Nanobody design against a Cuscuta pectinesterase inhibitor domain

The nanobody covers a helical surface on a pectinesterase inhibitor domain-containing protein from Cuscuta sect. Cleistogrammica. This surface mixes aromatic and aliphatic side chains with small polar residues and exposed acids. All structures and outcomes described here come from a structure prediction model, not from measurement, and real binding may differ.

Target sequence: MFLFTICLCIPANVKAADLVSTICSETPNQKFCSDFLKPFNTPGTTLLGLAQKTVESSVTYVRLVYDEVHVREIDTMLKNHELHNSFNKCGLAYTKAVNDLIDIGTALKSGGGGGGYRTVHSLAANAVQEIDTCDKLFTPPNGEPFDFKELAGKARYVCSIVLALANHLIAGKF

Starting nanobody (VHH) sequence: DVQLQESGGGLVQAGGSLRLSCAASGSISSFLAMGWWRQAPGKEREFVARILSGGSTYLADSVKGRFTISIDSAENTLALQMNRLKPEDTAVYYCFAFEFREYWGQGTQVTVSS

The two are predicted to dock like this:
């Protein structure tokens, strides 16, 4: 049993490195997570600061994947009705995921007190769910195009990083 | 840190063509996306075109059919081929890249005269 209070003040580079390692151990792809967080892991970074920067980048990342959904919806319109329909419905899911991430950013600016971090967590979990919903919209015989599935997988990794950050914000461990 | 440098801007008559290039200090294959934005005097920066690492392209409606975006992996450059240029295409054109954060070039002036 530890006999000391956990300090929320993070020492420079050593504590920040432990923070990234700790967060990424909870994500499905630790290398992706580490690479994603590295640009924001600067001296003096707090858990909240890391989360704020990460969510801003996450919005951009998932929007770029959403843009690809839109491209594929258009490209399949005259070539493959079933894929077109799947990408159209994926567009709805990705719109919701982007909005969830935007709302997380807003909630984090408000300081998160009084249950704001639980709202952040719920929004992050919903974003992951929306990405998963898109993957389920592809049916035989076409299935989900492999190159899109890889891209969607990266969007899921991004949302999972945000969820892991939300877990630690609730716990107050950093 | 990634540096982006544009080239190929200049003055051209309406109906003419220009090819912009953007050189990157790091491997362009490492970016999720690269693209072009433009800013006319007194206006906000607007999207022109982007290409994803897998080769998929997306262009603004105002330039579809006239502009083409491409990557030359051997030269480590992003290109924008601009055909049938119009005076309203006059702007500073910025190279853009994204991988976990945004990177922007300094811009190159394109001027299309009547």
């Amino acid at each position: 049993m530890f006999l000391f209070t956990i300090c929320l003040c993070i020492p420079a580079n050593v504590k920040a490195a432990d923070l990234v390692s700790t967060i990424c151990s909870e994500t499905p792809n630790q290398k992706f997570c580490s690479d994603f967080l590295k640009p924001f892991n600067t001296p003096g970074t707090t858990l909240l600061g890391l989360a704020q920067k990460t969510v801003e980048s996450s919005v951009t990342y998932v929007r770029l994947v959403y843009d690809e959904v839109h491209v594929r919806e258009i490209d399949t319109m005259l070539k493959n009705h079933e894929l077109h329909n799947s990408f159209n419905k994926c567009g709805l899911a990705y719109t919701k995921a982007v909005n969830d991430l935007i709302d997380i950013g807003t909630a984090l600016k408000s300081g998160g007190g009084g249950g704001g971090y639980r709202t952040v967590h719920s929004l992050a979990a919903n974003a992951v769910q929306e990405i998963d919903t898109c993957d389920k919209l592809f049916t035989p015989p076409n299935g989900e195009p492999f190159d899109f599935k890889e891209l969607a997988g990266k969007a899921r990794y991004v949302c999972s990083i945000v969820l892991a950050l939300a877990n630690h914000l609730i716990a107050g461990k950093f | 840190d990634v540096q982006l440098q544009e080239s190929g801007g200049g003055l051209v008559q309406a109906g003419g063509s220009l090819r912009l290039s953007c050189a990157a200090s790091g491997s362009i294959s490492s970016f999720l996306a690269m693209g072009w934005w433009r800013q006319a005097p007194g206006k906000e920066r607007e999207f022109v075109a982007r290409i994803l690492s897998g080769g998929s392209t997306y262009l603004a409606d105002s330039v579809k059919g006239r502009f083409t975006i491409s990557i030359d992996s051997a030269e480590n450059t992003l290109a924008l081929q601009m055909n049938r240029l119009k005076p309203e295409d006059t702007a500073v054109y910025y190279c853009f890249a994204f991988e976990f954060r945004e990177y922007w070039g300094q811009g190159t002036q394109v001027t299309v005269s009547s």

Residues are numbered sequentially along each chain, without an antibody numbering scheme. In the starting model, the binder's CDR1 residues Leu32 and Ala33 rest on target Leu64, with Leu32 also touching target Tyr61. CDR2 faces target Glu68 and Val71. In CDR3, Phe98 lies against target Thr60, Tyr61 and Leu64, while Phe100 and Arg101 reach the stretch of target helix from Phe32 to Pro39.

Each candidate makes one substitution in the template, meaning the best design so far, and is compared with it.

1. A33F, in CDR1, is computed to be strongly unfavorable. The binder's Ala33 sits against target Leu64, and with phenylalanine there the model cannot place the nanobody with confidence. An aromatic ring would suit leucine chemically, so the likely problem is space: a site that holds a methyl group may have no room for a ring. The starting design remains the template.

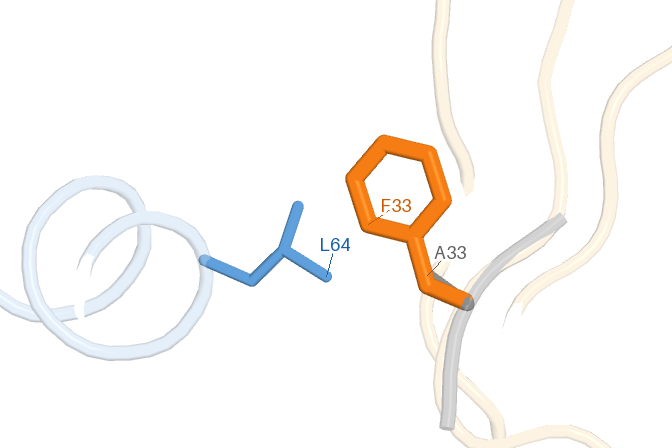
A33F beside target Leu64, with the old side chain in gray, the new one in orange and the target residue in blue. Here and below, any dashes link polar atoms that lie close in one sampled model; the description keeps to bonds found in a majority of the models.

2. F98L, in CDR3, comes out far behind in the prediction. The binder's Phe98 spans target Thr60, Tyr61 and Leu64, whereas the leucine candidate has no reliable docked arrangement. Leucine is still hydrophobic, but it is smaller and lacks a flat face, and it probably cannot cover this stretch of helix as the ring does. Phe98 stays.

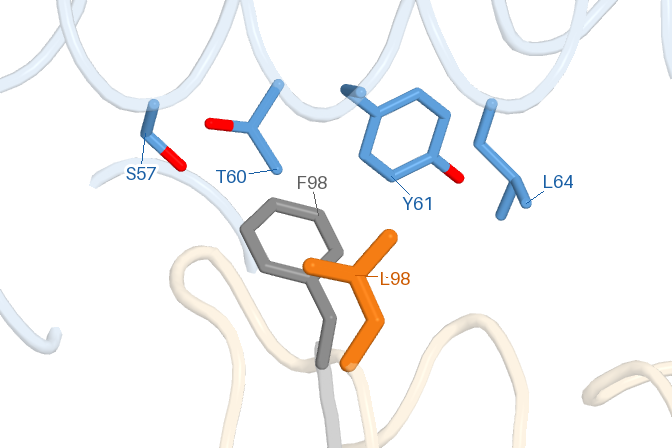
F98L with target Ser57, Thr60, Tyr61 and Leu64.

3. For A33L, the predicted effect is strongly negative. The contact between binder Ala33 and target Leu64 again gives way to an uncertain placement of the whole nanobody. Since an aliphatic side chain fares badly here just as an aromatic one does, added bulk is the most plausible common cause. The template keeps alanine.

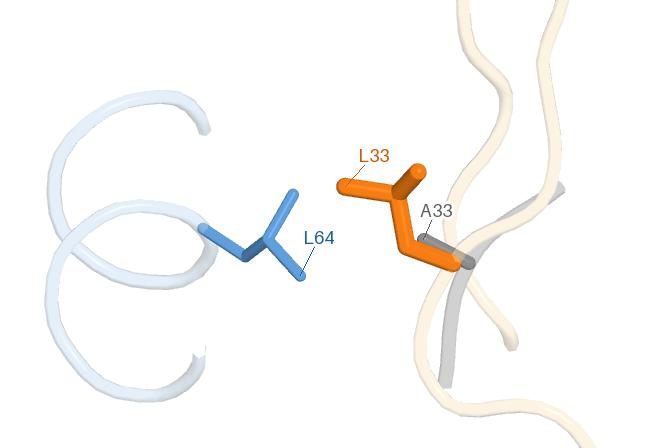
A33L, laid onto the earlier design's pose, beside target Leu64.

4. S56T, in CDR2, comes out about level with the template in the prediction. Threonine preserves the hydrogen bond that binder Ser56 makes to target Glu68 and adds a contact with target Val71. Elsewhere, binder Arg50 comes to rest on target Leu64. Both side chains supply a hydroxyl for the acid, which may be all this position needs, and the extra packing brings no clear benefit. Serine is retained.

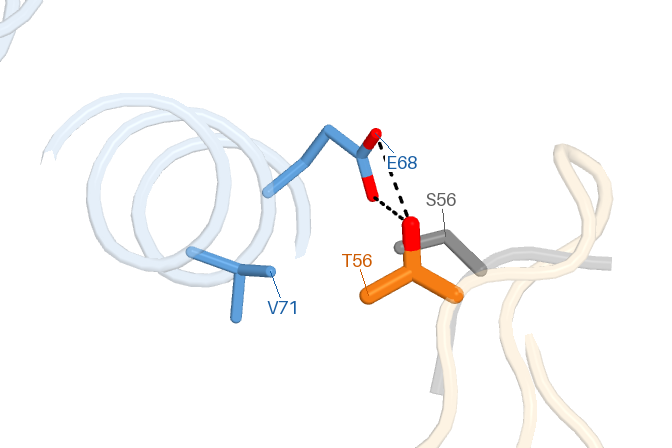
S56T with target Glu68 and Val71.

5. F100R, in CDR3, is computed to be unfavorable by a wide margin. The binder's Phe100 nestles against target Phe32, Asp35, Phe36 and Tyr61, and its backbone hydrogen-bonds to target Ser57. With arginine, no trustworthy model of the complex emerges. Although Asp35 offers a possible charge partner, the surroundings are largely aromatic, and a flexible, charged chain is probably a poor replacement for a ring. The template is unchanged.

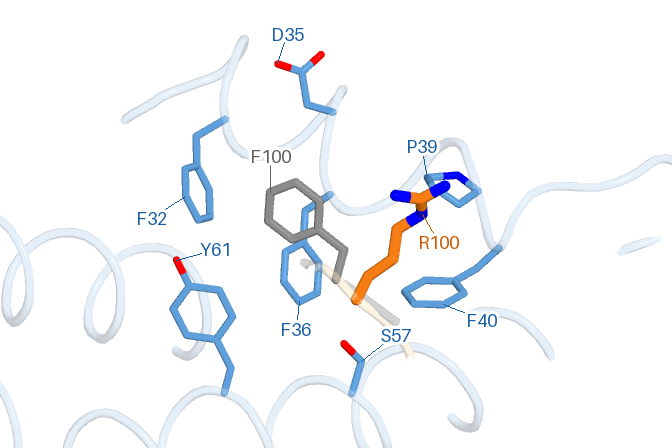
F100R with target Phe32, Asp35, Phe36, Pro39, Phe40, Ser57 and Tyr61.

6. E99Q, in CDR3, comes out ahead in the prediction. Neither glutamate nor glutamine at this position touches the target consistently, so the differences appear elsewhere. Binder Glu102 now packs against target Thr60 and hydrogen-bonds to it, and binder Tyr58 gains target Asp67. Meanwhile, binder Leu32 leaves target Leu64 and binder Phe100 leaves target Tyr61. Removing a negative charge near an acid-bearing surface may help, or the loop may settle differently, but the contacts do not establish a cause. This candidate becomes the template.

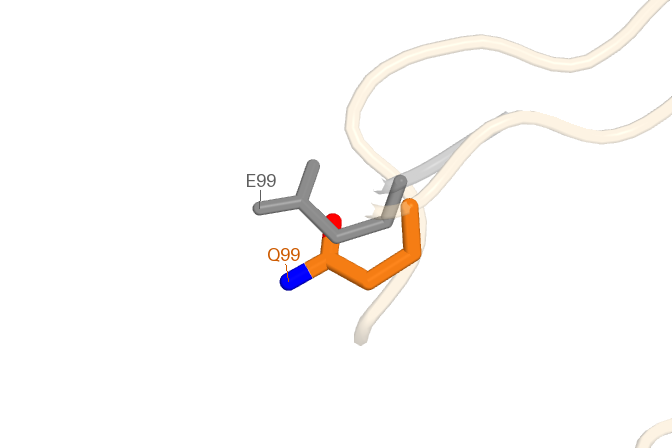
E99Q, with no target residue close enough to be drawn.

7. With F98L on the template that carries Gln99, the predicted effect is strongly negative. The binder's Phe98 still covers target Thr60, Tyr61 and Leu64 in this template, and leucine once more leaves the docking unresolved. The neighboring glutamine does not appear to lessen the need for the ring, and Phe98 is kept.

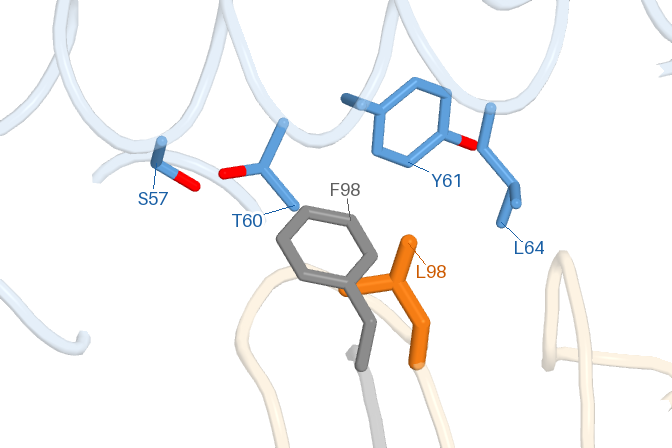
F98L with target Ser57, Thr60, Tyr61 and Leu64.

8. E102F, in CDR3, is computed to be unfavorable. Phenylalanine still lies against target Thr60 but cannot make the hydrogen bond that glutamate does. Other contacts shift too: binder Arg50 swaps its salt bridge from target Glu68 to Asp67, binder Tyr58 loses target Asp67 and Val71, and binder Leu32 and Leu52 pick up target Leu64. The added hydrophobic contact seems not to repay the lost polar bond and the disturbance to CDR2. Glu102 stays.

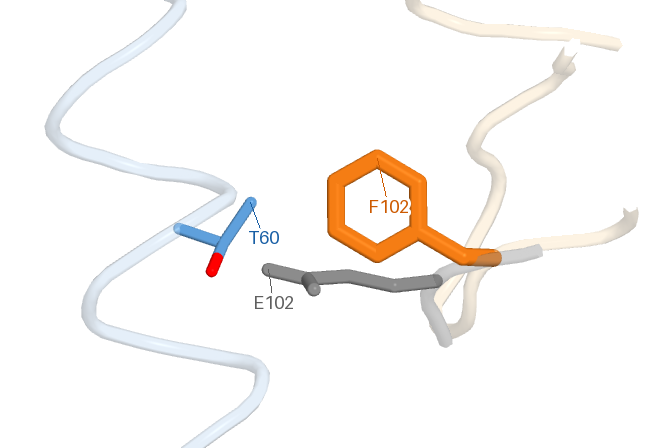
E102F beside target Thr60.

9. F100V, in CDR3, comes out well behind in the prediction, a large setback. In the template, binder Phe100 contacts target Phe32, Asp35 and Phe36 and makes its backbone bond to target Ser57. The valine candidate cannot be docked with confidence. Valine carries no charge, so being nonpolar is not enough here, and its short, branched side chain probably leaves too much of the site unfilled. The substitution is dropped.

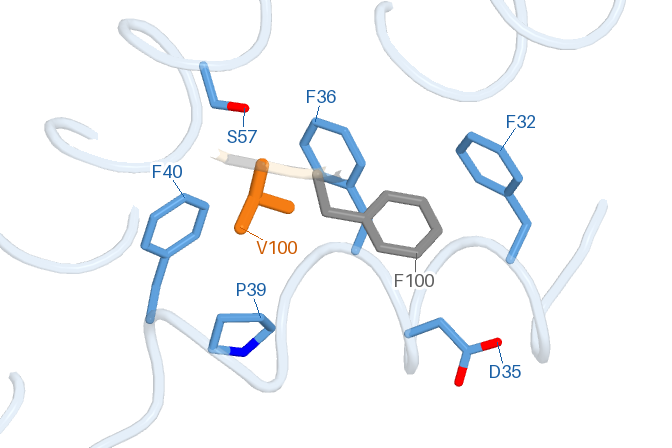
F100V with target Phe32, Asp35, Phe36, Pro39, Phe40 and Ser57.

10. The predicted effect of Y58S, in CDR2, is negative. The binder's Tyr58 extends over target Asp67, His70 and Val71, while serine only grazes Val71. Binder Ala33 and Phe98 both lose target Leu64, and binder Arg50 moves onto that leucine while trading its salt bridge with target Glu68 for one with Asp67. The position appears to need a side chain long enough to reach the helix. The template keeps Tyr58.

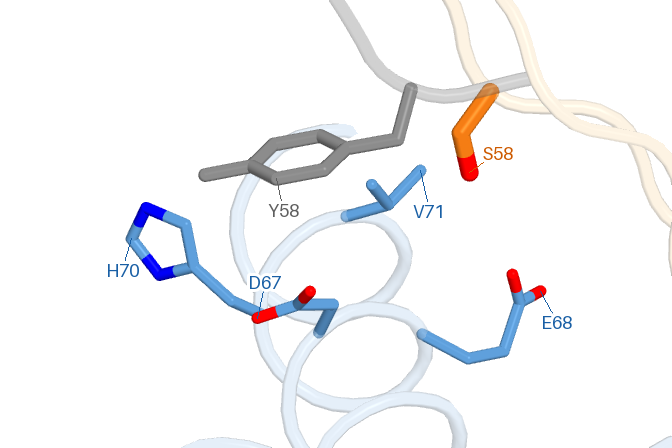
Y58S with target Asp67, Glu68, His70 and Val71.

11. L32W, in CDR1, is computed to be strongly favorable. The binder's Leu32 touches only target Tyr61 in the template, whereas tryptophan keeps that contact and extends to target Phe32 and Lys154. Binder Arg50 also gains target Leu64 and binder Phe96 gains target Thr60, although binder Phe100 gives up target Phe32. The broad indole ring likely suits the aromatic neighbors and the aliphatic part of the lysine, covering surface that leucine cannot reach. Trp32 joins Gln99 in the new template.

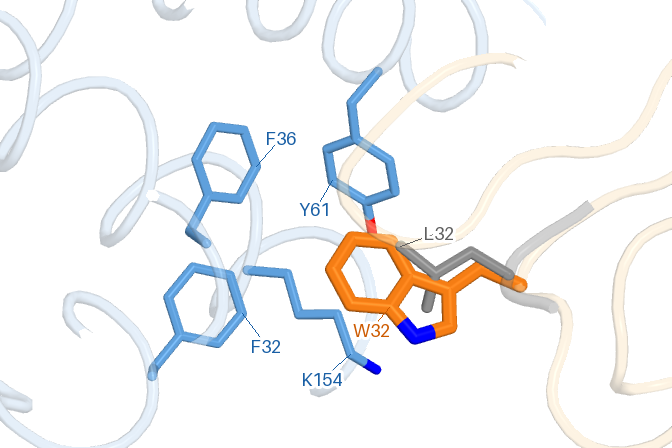
L32W with target Phe32, Phe36, Tyr61 and Lys154.

12. F96H, in CDR3, comes out behind in the prediction. The binder's Phe96 rests on target Thr60, but histidine makes no lasting contact with the target, and no other contacts change. A smaller, more polar ring is presumably less able to maintain this nonpolar packing. Phe96 is retained.

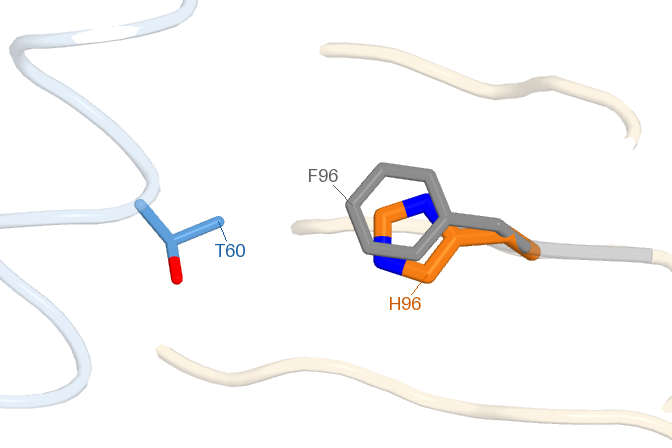
F96H beside target Thr60.

13. For Y58R, in CDR2, the predicted effect is positive. Arginine gives up tyrosine's contact with target His70, keeps those with Asp67 and Val71, and adds a salt bridge to Asp67. Binder Arg50 also forms a salt bridge with that aspartate and leaves target Leu64, which binder Phe96 now touches. Binder Trp32 gains target Phe36. Arginine seems to supply the reach that serine lacks together with a charge that complements this acidic part of the helix. Arg58 is carried into the template.

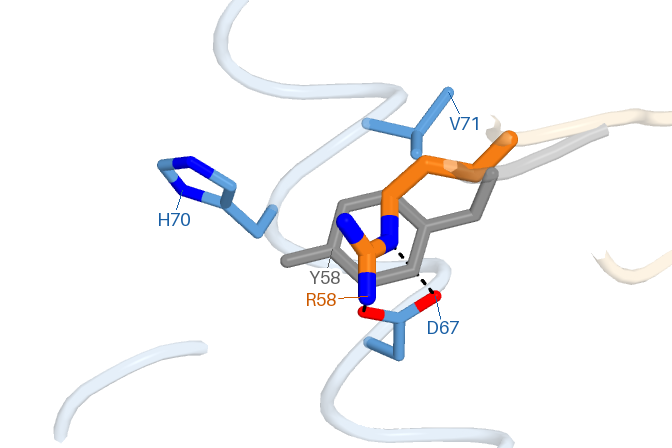
Y58R with target Asp67, His70 and Val71.

14. F100I, in CDR3, is computed to be unfavorable. The binder's Phe100 contacts target Asp35 and Phe36 in this template, while isoleucine touches Phe36, Pro39 and Phe40. The backbone hydrogen bond to target Ser57 survives, but binder Phe96 loses target Leu64 and binder Phe98 loses Ser57. Isoleucine thus finds hydrophobic partners, yet seems to seat the rest of the loop less well than the ring does. Its penalty is milder than that of valine or arginine, though the templates differ. Phe100 stays.

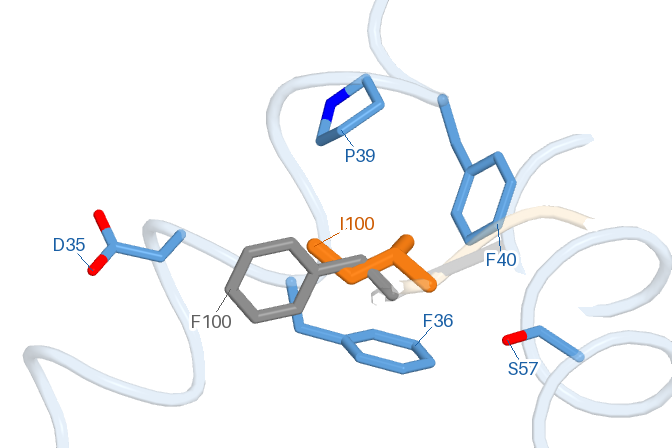
F100I with target Asp35, Phe36, Pro39, Phe40 and Ser57.

15. F98L, on the template with Trp32, Arg58 and Gln99, comes out far behind in the prediction. This time the nanobody can be placed, which shows what is lost. The binder's Phe98 touches target Ser57, Thr60, Tyr61 and Leu64, but leucine retains only Thr60 and Tyr61, and binder Phe96 also loses Leu64. This supports the inference that the ring is needed to bridge successive turns of the helix. The template stands.

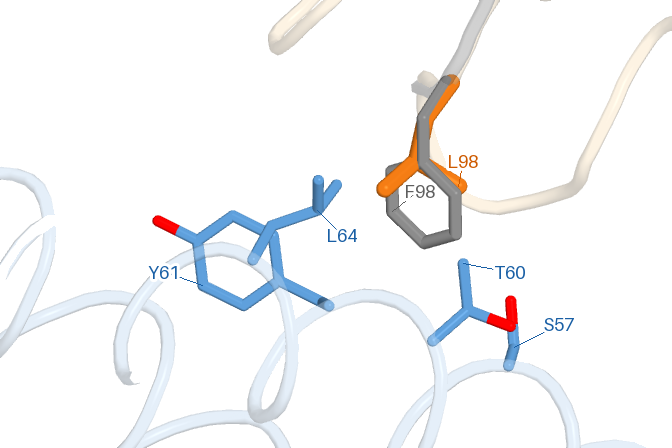
F98L with target Ser57, Thr60, Tyr61 and Leu64.

The best design overall is candidate 13, which combines L32W, Y58R and E99Q. It comes out far ahead of the starting nanobody in the prediction, and its interface is modelled with confidence.

Final sequence: DVQLQESGGGLVQAGGSLRLSCAASGSISSFWAMGWWRQAPGKEREFVARILSGGSTRLADSVKGRFTISIDSAENTLALQMNRLKPEDTAVYYCFAFQFREYWGQGTQVTVSS

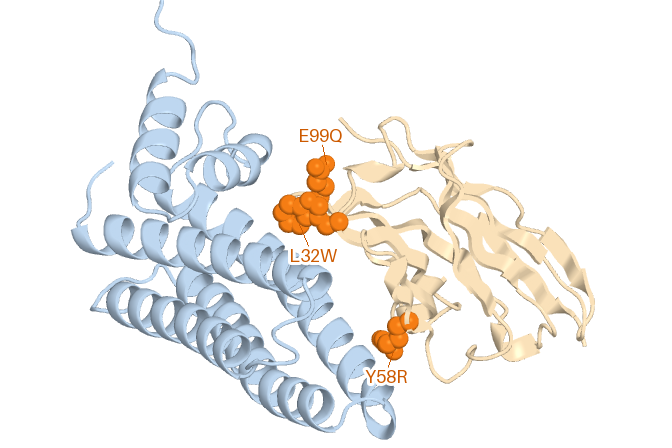
The whole final complex, with the target in pale blue, the binder in pale orange and the side chains that differ from the start as orange spheres.

The predictions favor a binder that covers the target's hydrophobic surface with aromatic rings. Tryptophan at binder position 32 meets target Phe32, Phe36, Tyr61 and Lys154. Binder Phe98 spans target Ser57, Thr60, Tyr61 and Leu64, with binder Phe96 also on Leu64. Binder Phe100 lies on target Asp35 and Phe36, its backbone bonded to Ser57, and binder Arg101 rests on target Pro39 and Phe40.

Toward the acidic end of the site, the predictions favor positive charges and hydrogen-bond partners. Binder Arg58 pairs with target Asp67, binder Arg50 with both Asp67 and Glu68, and a hydroxyl at binder position 56, from serine or threonine, bonds to Glu68. Binder Leu52 sits against target Glu68 and Leu151. Arg50, Leu52 and Arg101 are never varied, so their roles rest on modelled contacts alone. In CDR3, glutamate at 102 is favored, probably for its bond to target Thr60, and glutamine is preferred to glutamate at 99 despite making no steady contact.

The changes to avoid, according to the predictions, are bulky side chains at binder position 33, non-aromatic replacements for Phe98 or Phe100, histidine at 96, a short side chain at 58 and phenylalanine in place of Glu102.